Target, a bacterial RNA polymerase sigma factor (possibly a single domain of it): MEFEKIYQLYFREVFLYVRSLTPDEVTAEEIAQETFVKALKSLNQFDGRKDIRAWLFTIAKNTYFSYCRRKKHDADWTEYENIVDVGVHFAENLVNEEKAFLIHKFLHNMEEPYKEVFNLRVFGELSYEKIGTLFQKSSGWARVTFYRAKKKIEEYMEEQGYE

Starting design, an 87-residue minibinder: SPPMTPADLTRALQALYDDALATINASEASEDLRELARRFLAFLLEQFEGEYLDGEGRAIVTDSDALHRIAARFAVATGFLKRMVLD

This is the structural model for those sequences.
């Protein structure tokens, strides 16, 4: 009963969140449904003091990353995991020509160091360690900088109605 | 392929429900997990039927493409539920 209510209240929000990660509606539906099945299995482990949406979105994000890793499992796992951790979010968005144009438009105007770090990671396929070296910074700096660039793009896309 | 009717969809959802229920009942999962899966399966059927039927069982969606999408989505949902108990 309680879980049924959670599904009713949040399924659409989770679906829309996954749509921000991938342009493919079929994939987004699959990830959203899998998210709720995983949440069902884990419900008694949920700390009720935490935000239920944040919990569900975390499961959805991890489910989507797992899907992307399985989809590209034929490559060297270590190198491929670095690409998938980053590139799949934005490569999947780039497959949708409409979203791809908006993302490139935003990237064209994005401030540094965010634009260069994003381009090196996603299109240059450089590791965070190599990006850090290029900027005379740590791999941790590169990872945080990339996360911030990705968040700026996600906020822009939300403003454009892709959420 | 022939246009799907609401009656066709009801039969398709029931068939998917029956298949998932049989899988859950035959699984080696704990009884607690099987009962949880059965509850959620029944709930999902009600939710998906509500997308094209009103409270009196009358069709409120008759567009064949819309009905096919409902069937496809239910097949996905029941597939993951079966995987939960087979894992």
């Amino acid at each position: 009963m309680e879980f049924e209510k959670i599904y009713q209240l949040y399924f659409r929000e989770v679906f829309l969140y996954v749509r921000s990660l991938t342009p493919d509606e079929v994939t987004a539906e699959e990830i959203a449904q899998e998210t709720f099945v995983k949440a069902l299995k884990s419900l008694n482990q949920f700390d009720g003091r935490k935000d239920i949406r944040a919990w569900l979105f975390t499961i959805a994000k991890n489910t989507y990353f797992s899907y992307c890793r399985r989809k590209k499992h034929d490559a060297d796992w270590t190198e491929y995991e670095n690409i998938v951790d980053v590139g799949v979010h934005f490569a999947e968005n780039l497959v949708n020509e409409e979203k791809a144009f908006l993302i490139h438009k935003f990237l064209h105007n994005m401030e540094e160091p965010y634009k260069e770090v994003f381009n090196l990671r996603v299109f240059g396929e450089l590791s965070y360690e190599k990006i850090g070296t290029l900027f005379q910074k740590s791999s941790g700096w590169a990872r945080v900088t990339f996360y911030r660039a990705k968040k700026k793009i996600e906020e822009y896309m939300e403003e454009q109605g892709y959420e | 392929s022939p246009p799907m009717t609401p009656a066709d969809l009801t039969r398709a959802l029931q068939a998917l429900y029956d298949d998932a229920l049989a899988t859950i009942n035959a699984s080696e999962a704990s009884e607690d997990l099987r009962e949880l899966a059965r509850r959620f399966l029944a709930f999902l059927l009600e939710q998906f039927e509500g997308e094209y039927l009103d409270g009196e069982g009358r069709a409120i969606v008759t567009d064949s493409d819309a009905l096919h999408r409902i069937a496809a989505r239910f097949a996905v949902a029941t597939g993951f539920l079966k995987r939960m108990v087979l894992d």

The site was a largely helical surface of the target. Its hydrophobic middle, made of F3, Y7, V37 and L40, was bordered by the polar Q8 and Q33, the acidic E4, E29, E30 and E34, and the basic K41. The starting binder met it with helices 2 and 3, packing side chains such as F40, F43, F80 and M84 against the surface and forming salt bridges through R39, R73, R83 and D87. Nothing was tested in an assay, and all structures and effects on binding are a model's predictions.

## Variant 1: L36R

The mutation L36R, in binder helix 2, was predicted to strengthen binding. The leucine had rested against target L40. The arginine kept that contact and added a hydrogen bond to the backbone of the same residue, so its long stem and polar tip probably served two purposes at once. Elsewhere, binder R39 gained a salt bridge to target E2, while binder V76 lost contact with target Q33. This variant became the working design.

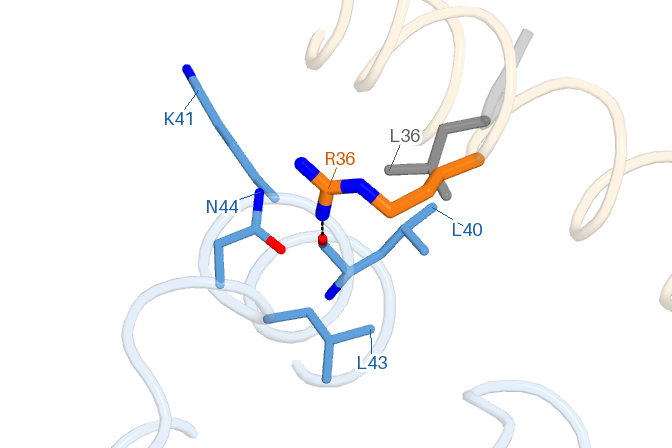
L36R, with the old side chain in gray, the new one in orange and target L40, K41, L43 and N44 in blue. Dashes in these pictures mark polar contacts in a single prediction; the text follows the consensus of the predictions, so the two can differ.

## Variant 2: P6A

P6A left predicted binding essentially unchanged. The position lay in binder helix 1, where neither proline nor alanine made a lasting contact with the target. The mutation was not kept.

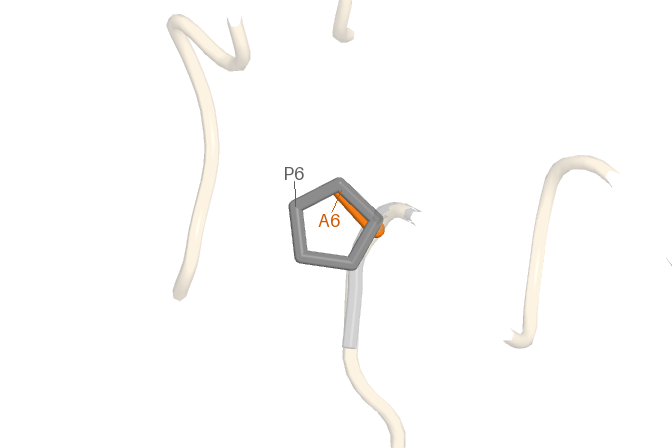
P6A, with no target residue near enough to be drawn.

## Variant 3: F40R, R73V, L81A

Together, F40R, R73V and L81A were strongly disfavored by the calculation. In the working design, binder F40 sat against target F3, Y7 and L40, binder R73 paired with target E29, and binder L81 grazed target V37 and L40. The variant could not be placed reliably and was dropped. A charge in the hydrophobic middle and a lost salt bridge were both plausible causes, but their effects could not be separated.

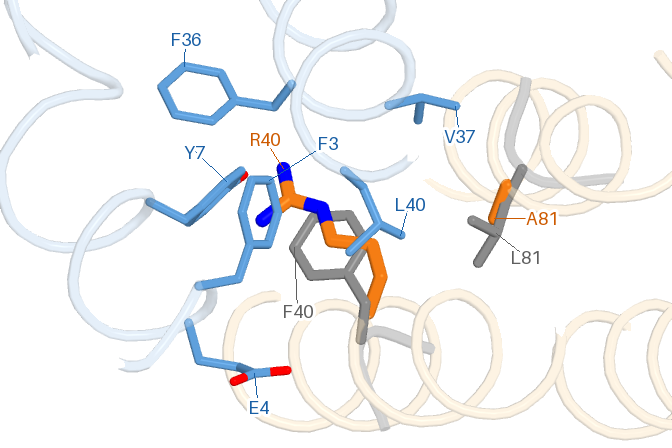
F40R and L81A laid onto the earlier design's pose, near target F3, Y7, V37 and L40.

## Variant 4: R36I, L81M, M84W

The combination of R36I, L81M and M84W was predicted to weaken binding greatly. No dependable binding geometry emerged, and the working design stood. Isoleucine could not supply the side-chain hydrogen bond from binder R36 to the target L40 backbone, and tryptophan may have been too bulky where binder M84 had fitted against target V37, L40 and K41. Binder L81 had made only marginal contact.

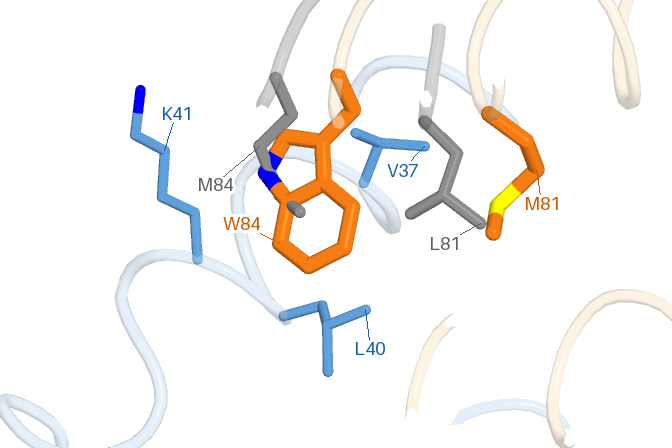
M84W and L81M beside target V37, L40 and K41.

## Variant 5: L33F

The calculation disfavored L33F, in binder helix 2. The leucine had only brushed target K41 in the working design, whereas the phenylalanine lay against both L40 and K41. At the same time, binder M84 lost target L40 and picked up target K38. The larger ring may have displaced the methionine from a better position, making its own added contact a poor trade. Leucine was retained.

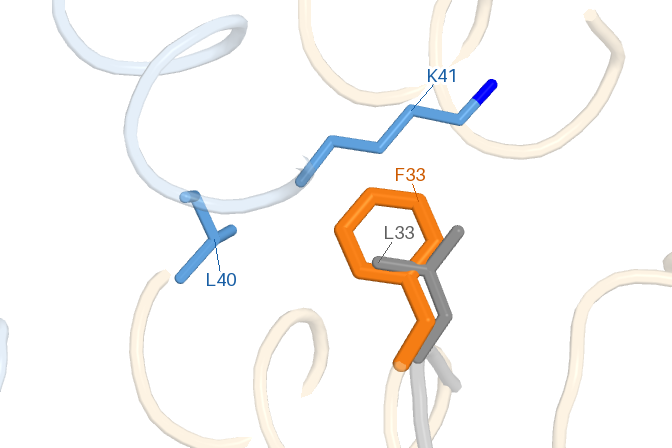
L33F next to target L40 and K41.

## Variant 6: D32E, F43D, F80Y, D87H

A variant carrying D32E, F43D, F80Y and D87H was heavily disfavored and was set aside. The model gave it no trustworthy placement. Before the change, binder F43 had covered target E4, Y7 and Q8, and binder F80 had spanned target E30, Q33, E34 and V37. Binder D32 had hydrogen-bonded to target N44, with binder D87 just reaching target K41. Replacing a ring with a carboxylate beside target E4 seemed especially costly, though any of the four mutations could have contributed.

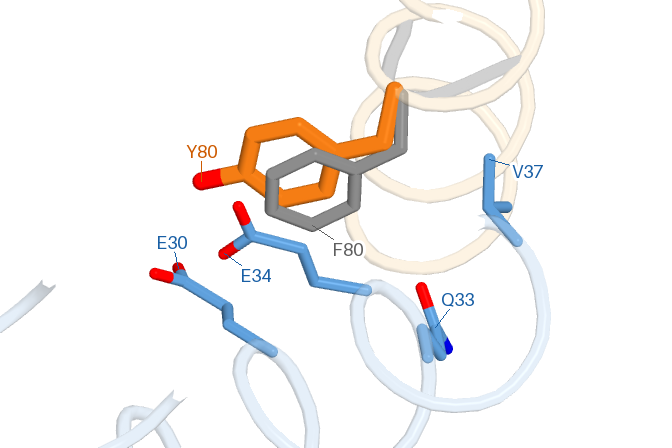
F80Y laid onto the earlier design's pose, with target E30, Q33, E34 and V37.

## Variant 7: L44Q, A75E, V76R, T78V

Introduced as a group, L44Q, A75E, V76R and T78V were favored by the calculation. In helix 2, binder Q44 preserved the leucine's packing against target Y7 and added hydrogen bonds to target Y7 and Q33. In helix 3, binder R76 stayed against target E30, as the valine had, and also formed a salt bridge with it. Binder positions 75 and 78 had no persistent target contact before or after.

Giving polar target groups a partner without sacrificing packing was the likeliest explanation, although no single mutation could be credited. All four entered the working design.

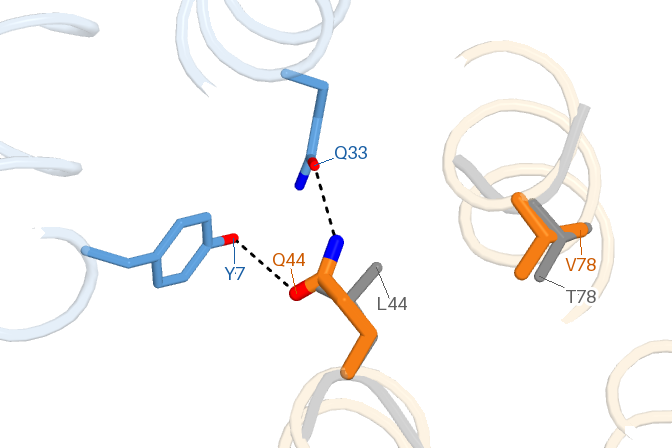
L44Q and T78V with target Y7 and Q33, the old binder laid onto the new pose.

## Variant 8: F43R, E51S, H68K, A72Y

F43R, E51S, H68K and A72Y were jointly predicted to weaken binding sharply. Where binder F43 had lain across target E4, Y7 and Q8, the arginine only skimmed E4 and Q8 and no longer met Y7. Binder Y72 made a new but glancing contact with target E30, and binder positions 51 and 68 remained without a steady partner. The lost aromatic packing was the most apparent cause. None of the mutations was carried forward.

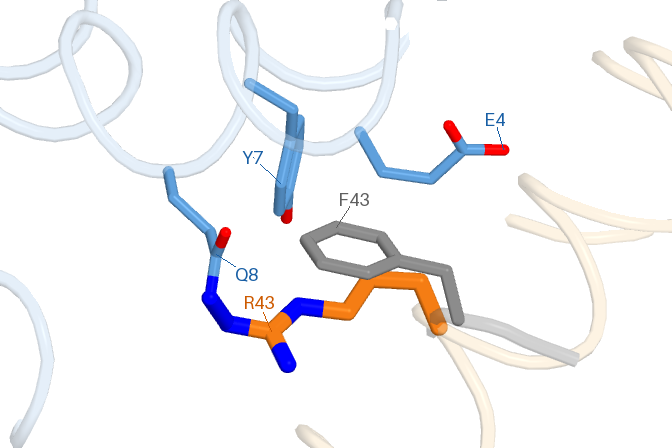
F43R facing target E4, Y7 and Q8.

## Variant 9: A71L

The calculation was indifferent to A71L. Neither side chain at this position in binder helix 3 engaged the target consistently, so the extra hydrophobic bulk apparently had nothing to offer the interface. Alanine stayed.

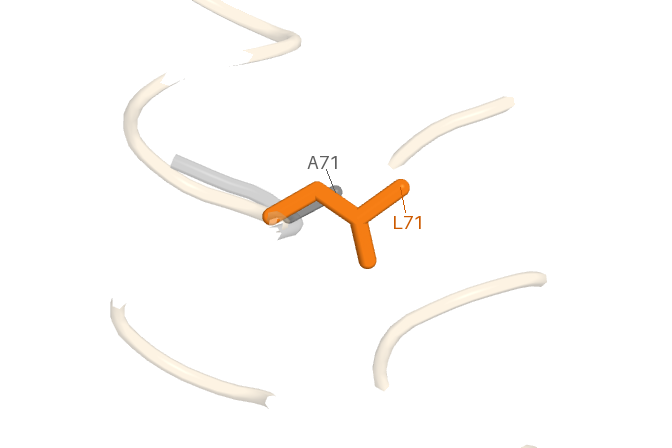
A71L, with no target residue within drawing range.

## Variant 10: E51Q

E51Q, in binder helix 2, was neither favored nor disfavored. Removing a negative charge might have been expected to help against such an acidic site, but neither glutamate nor glutamine held a stable target contact here. The working design was unchanged.

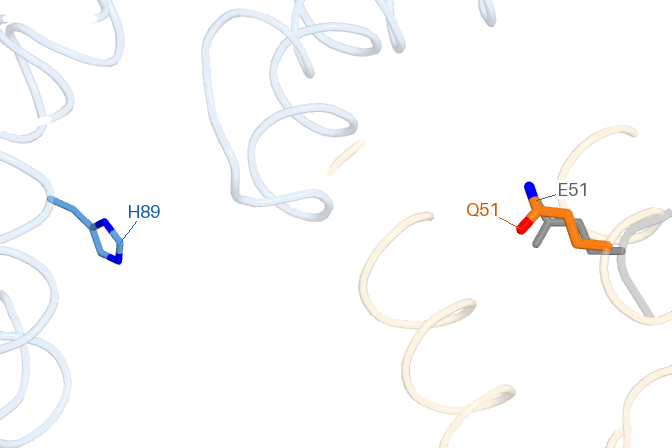
E51Q, shown with target H89.

## Variant 11: R36M, F40W, Q44F, M84L

Much weaker binding was predicted for R36M, F40W, Q44F and M84L in combination. The variant had no reliable docked position and was discarded. It removed the side chains that hydrogen-bonded from binder R36 to target L40 and from binder Q44 to target Y7 and Q33. It also reshaped binder F40 and M84, both of which had touched target L40. Hydrophobic character alone seemed a poor substitute for fit and polar pairing.

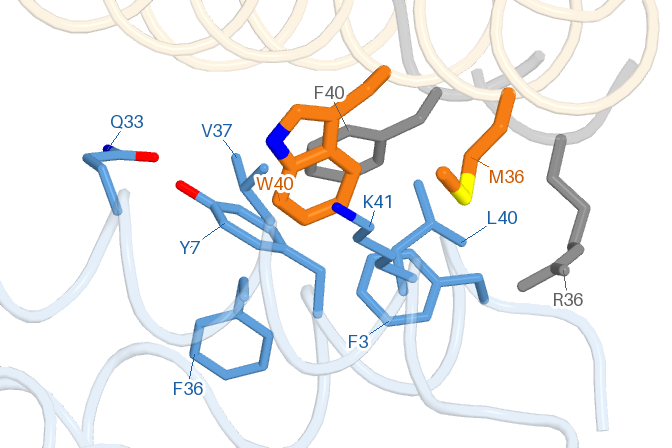
F40W and R36M among target F3, Y7, Q33, F36, V37, L40 and K41.

## Variant 12: P3R, A72S, D87Q

With P3R, A72S and D87Q, predicted binding stayed about level. Binder positions 3 and 72 made no sustained target contact in either form. At the binder's C terminus, the salt bridge from D87 to target K41 gave way to a faint touch from glutamine, suggesting that this charge pair was dispensable. The variant was not adopted.

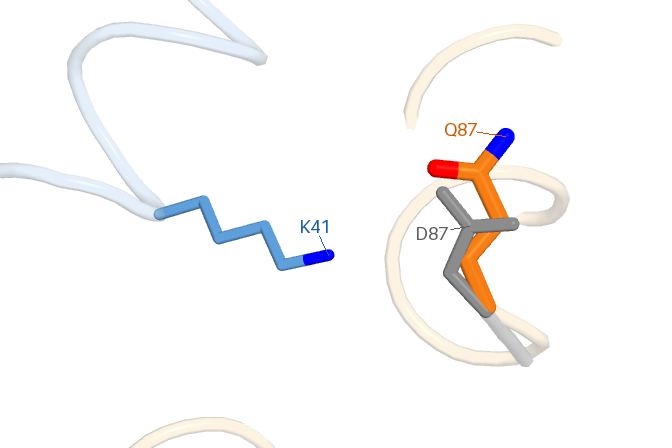
D87Q near target K41.

## Variant 13: A77F, G79D, D87Q

The set A77F, G79D and D87Q was predicted to strengthen binding. In helix 3, binder A77 had touched target Q33, whereas the phenylalanine reached the hydrophobic target V37. Binder Q87 replaced the salt bridge to target K41 with a hydrogen bond, and binder position 79 remained without a regular contact.

Since D87Q had also appeared in the neutral variant 12, the new ring was a reasonable candidate for the gain, but it was not tested alone. The working design took on all three mutations.

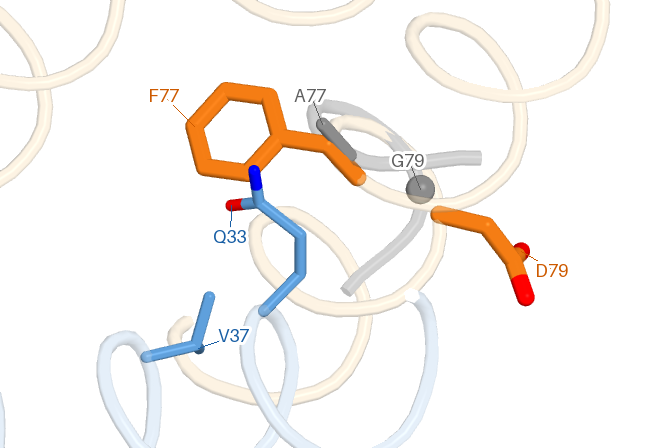
A77F and G79D with target Q33 and V37.

## Variant 14: R36V, F43S, Q87W

The calculation strongly disfavored R36V, F43S and Q87W together. It could not settle on a bound arrangement, and the mutations were dropped. Binder R36, which by now lay against target L43 as well as L40, had been replaced by a short side chain unable to make its hydrogen bond. Serine offered little of the surface that binder F43 had presented to target E4, Y7 and Q8, and tryptophan replaced the amide bonded to target K41. These losses may have compounded one another.

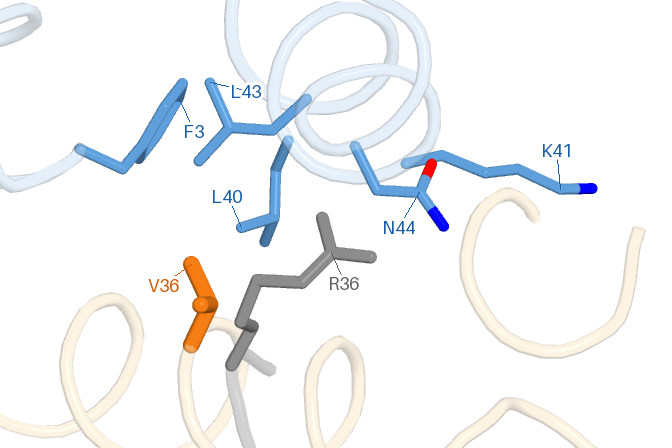
R36V with target F3, L40, K41, L43 and N44.

## Variant 15: R36I

On its own, R36I was predicted to weaken binding by a wide margin. The isoleucine packed against target L40 and K41, but the hydrogen bond to the target L40 backbone and the contact with target L43 were gone. Binder R39 also lost its salt bridge to target E2, and binder F40 lost both its backbone hydrogen bond to target E4 and its packing against target L40. New contacts from binder F40, R76 and F77 to target V37, V26 and Q33, respectively, did not compensate.

The arginine, which was kept, thus appeared to help seat helix 2. Its removal could have contributed to the results of variants 4, 11 and 14.

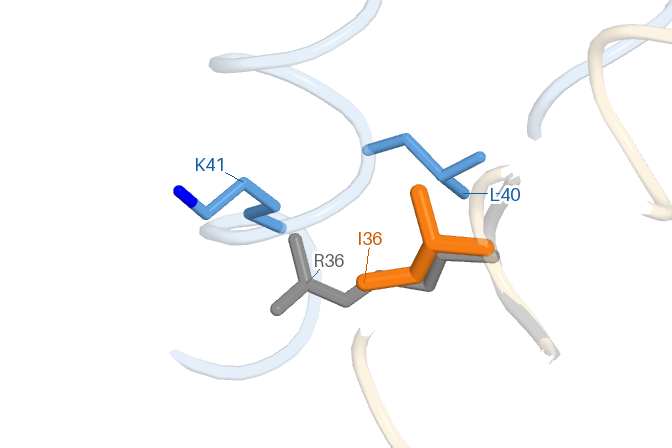
R36I beside target L40 and K41, the old binder laid onto the new pose.

## Variant 16: R76M

R76M made no appreciable difference to predicted binding. The methionine gave up the salt bridge to target E30 but still lay against that residue, and it also reached target Q33. Either the added packing offset the lost charge pair or the pair had contributed little. The working design kept arginine.

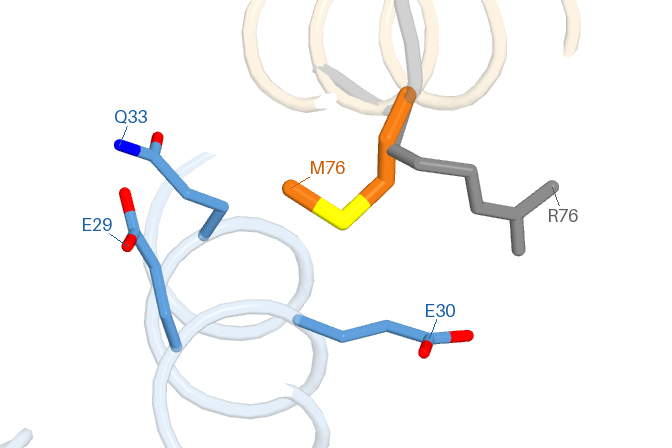
R76M alongside target E29, E30 and Q33.

## Variant 17: F43V, M84L, Q87H

Combining F43V, M84L and Q87H was greatly disfavored by the calculation. No credible placement was found, and the variant was not kept. Valine was probably too small to replace the binder F43 ring over target E4, Y7 and Q8. Branched leucine may have fitted target V37, L40 and K41 less well than flexible methionine, and histidine may have disturbed the hydrogen bond to target K41. The individual effects remained unresolved.

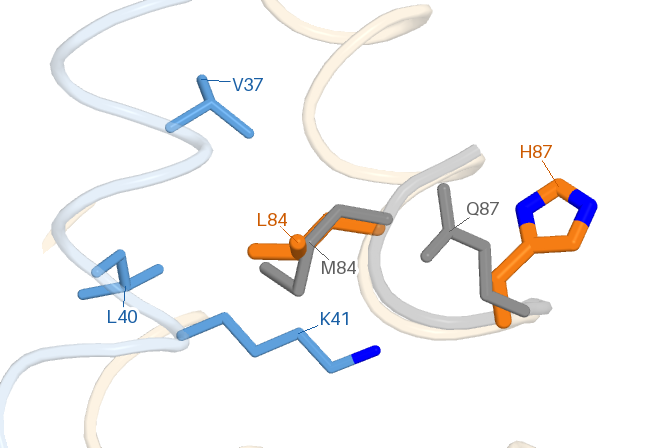
M84L and Q87H near target V37, L40 and K41.

## The resulting design

Variant 13 was the best design overall, with predicted binding far stronger than that of the start. It carried L36R, L44Q, A75E, V76R, A77F, T78V, G79D and D87Q, and its interface was modelled with confidence.

Final sequence: SPPMTPADLTRALQALYDDALATINASEASEDLRERARRFLAFQLEQFEGEYLDGEGRAIVTDSDALHRIAARFERFVDFLKRMVLQ

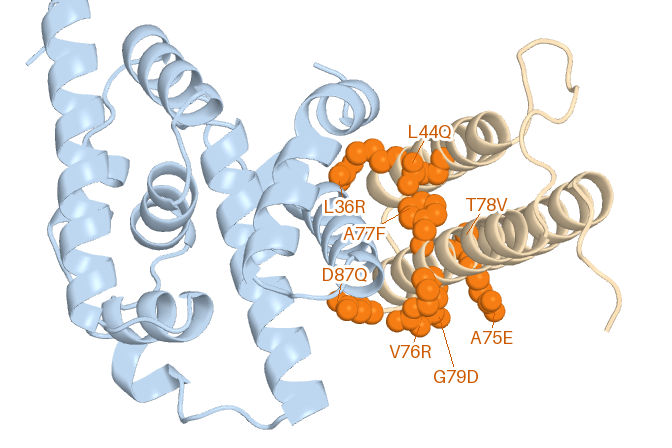
The whole final complex, with the target in pale blue, the binder in pale orange and the side chains that differ from the start as orange spheres.

## What the target wanted

The predictions favored a closely fitted hydrophobic center. On helix 2, binder F40 covered target F3, Y7 and L40, and binder F43 lay over target E4, Y7 and Q8. On helix 3, binder F77, F80 and M84 gathered around target V37. Every variant that replaced binder F40, F43, F80 or M84 was strongly disfavored, although each also carried other mutations.

Around that center, the predictions favored side chains able both to pack and to make polar bonds. The best-supported case was arginine at binder position 36, reaching the target L40 backbone. Glutamine at binder position 44, bridging target Y7 and Q33, fitted the same pattern. Binder R39 and R73 paired with the target's acidic rim at E2, E4 and E29. There was more latitude at binder position 76, which accepted arginine or methionine, and apparently at 87, which accepted aspartate or glutamine.

The calculations argued against putting charged or small residues in place of the binder's central rings, exchanging its R36 for a purely hydrophobic side chain, or adding a ring at its position 33. Single mutations at binder positions 6, 51 and 71, which had no steady hold on the target, brought no predicted gain.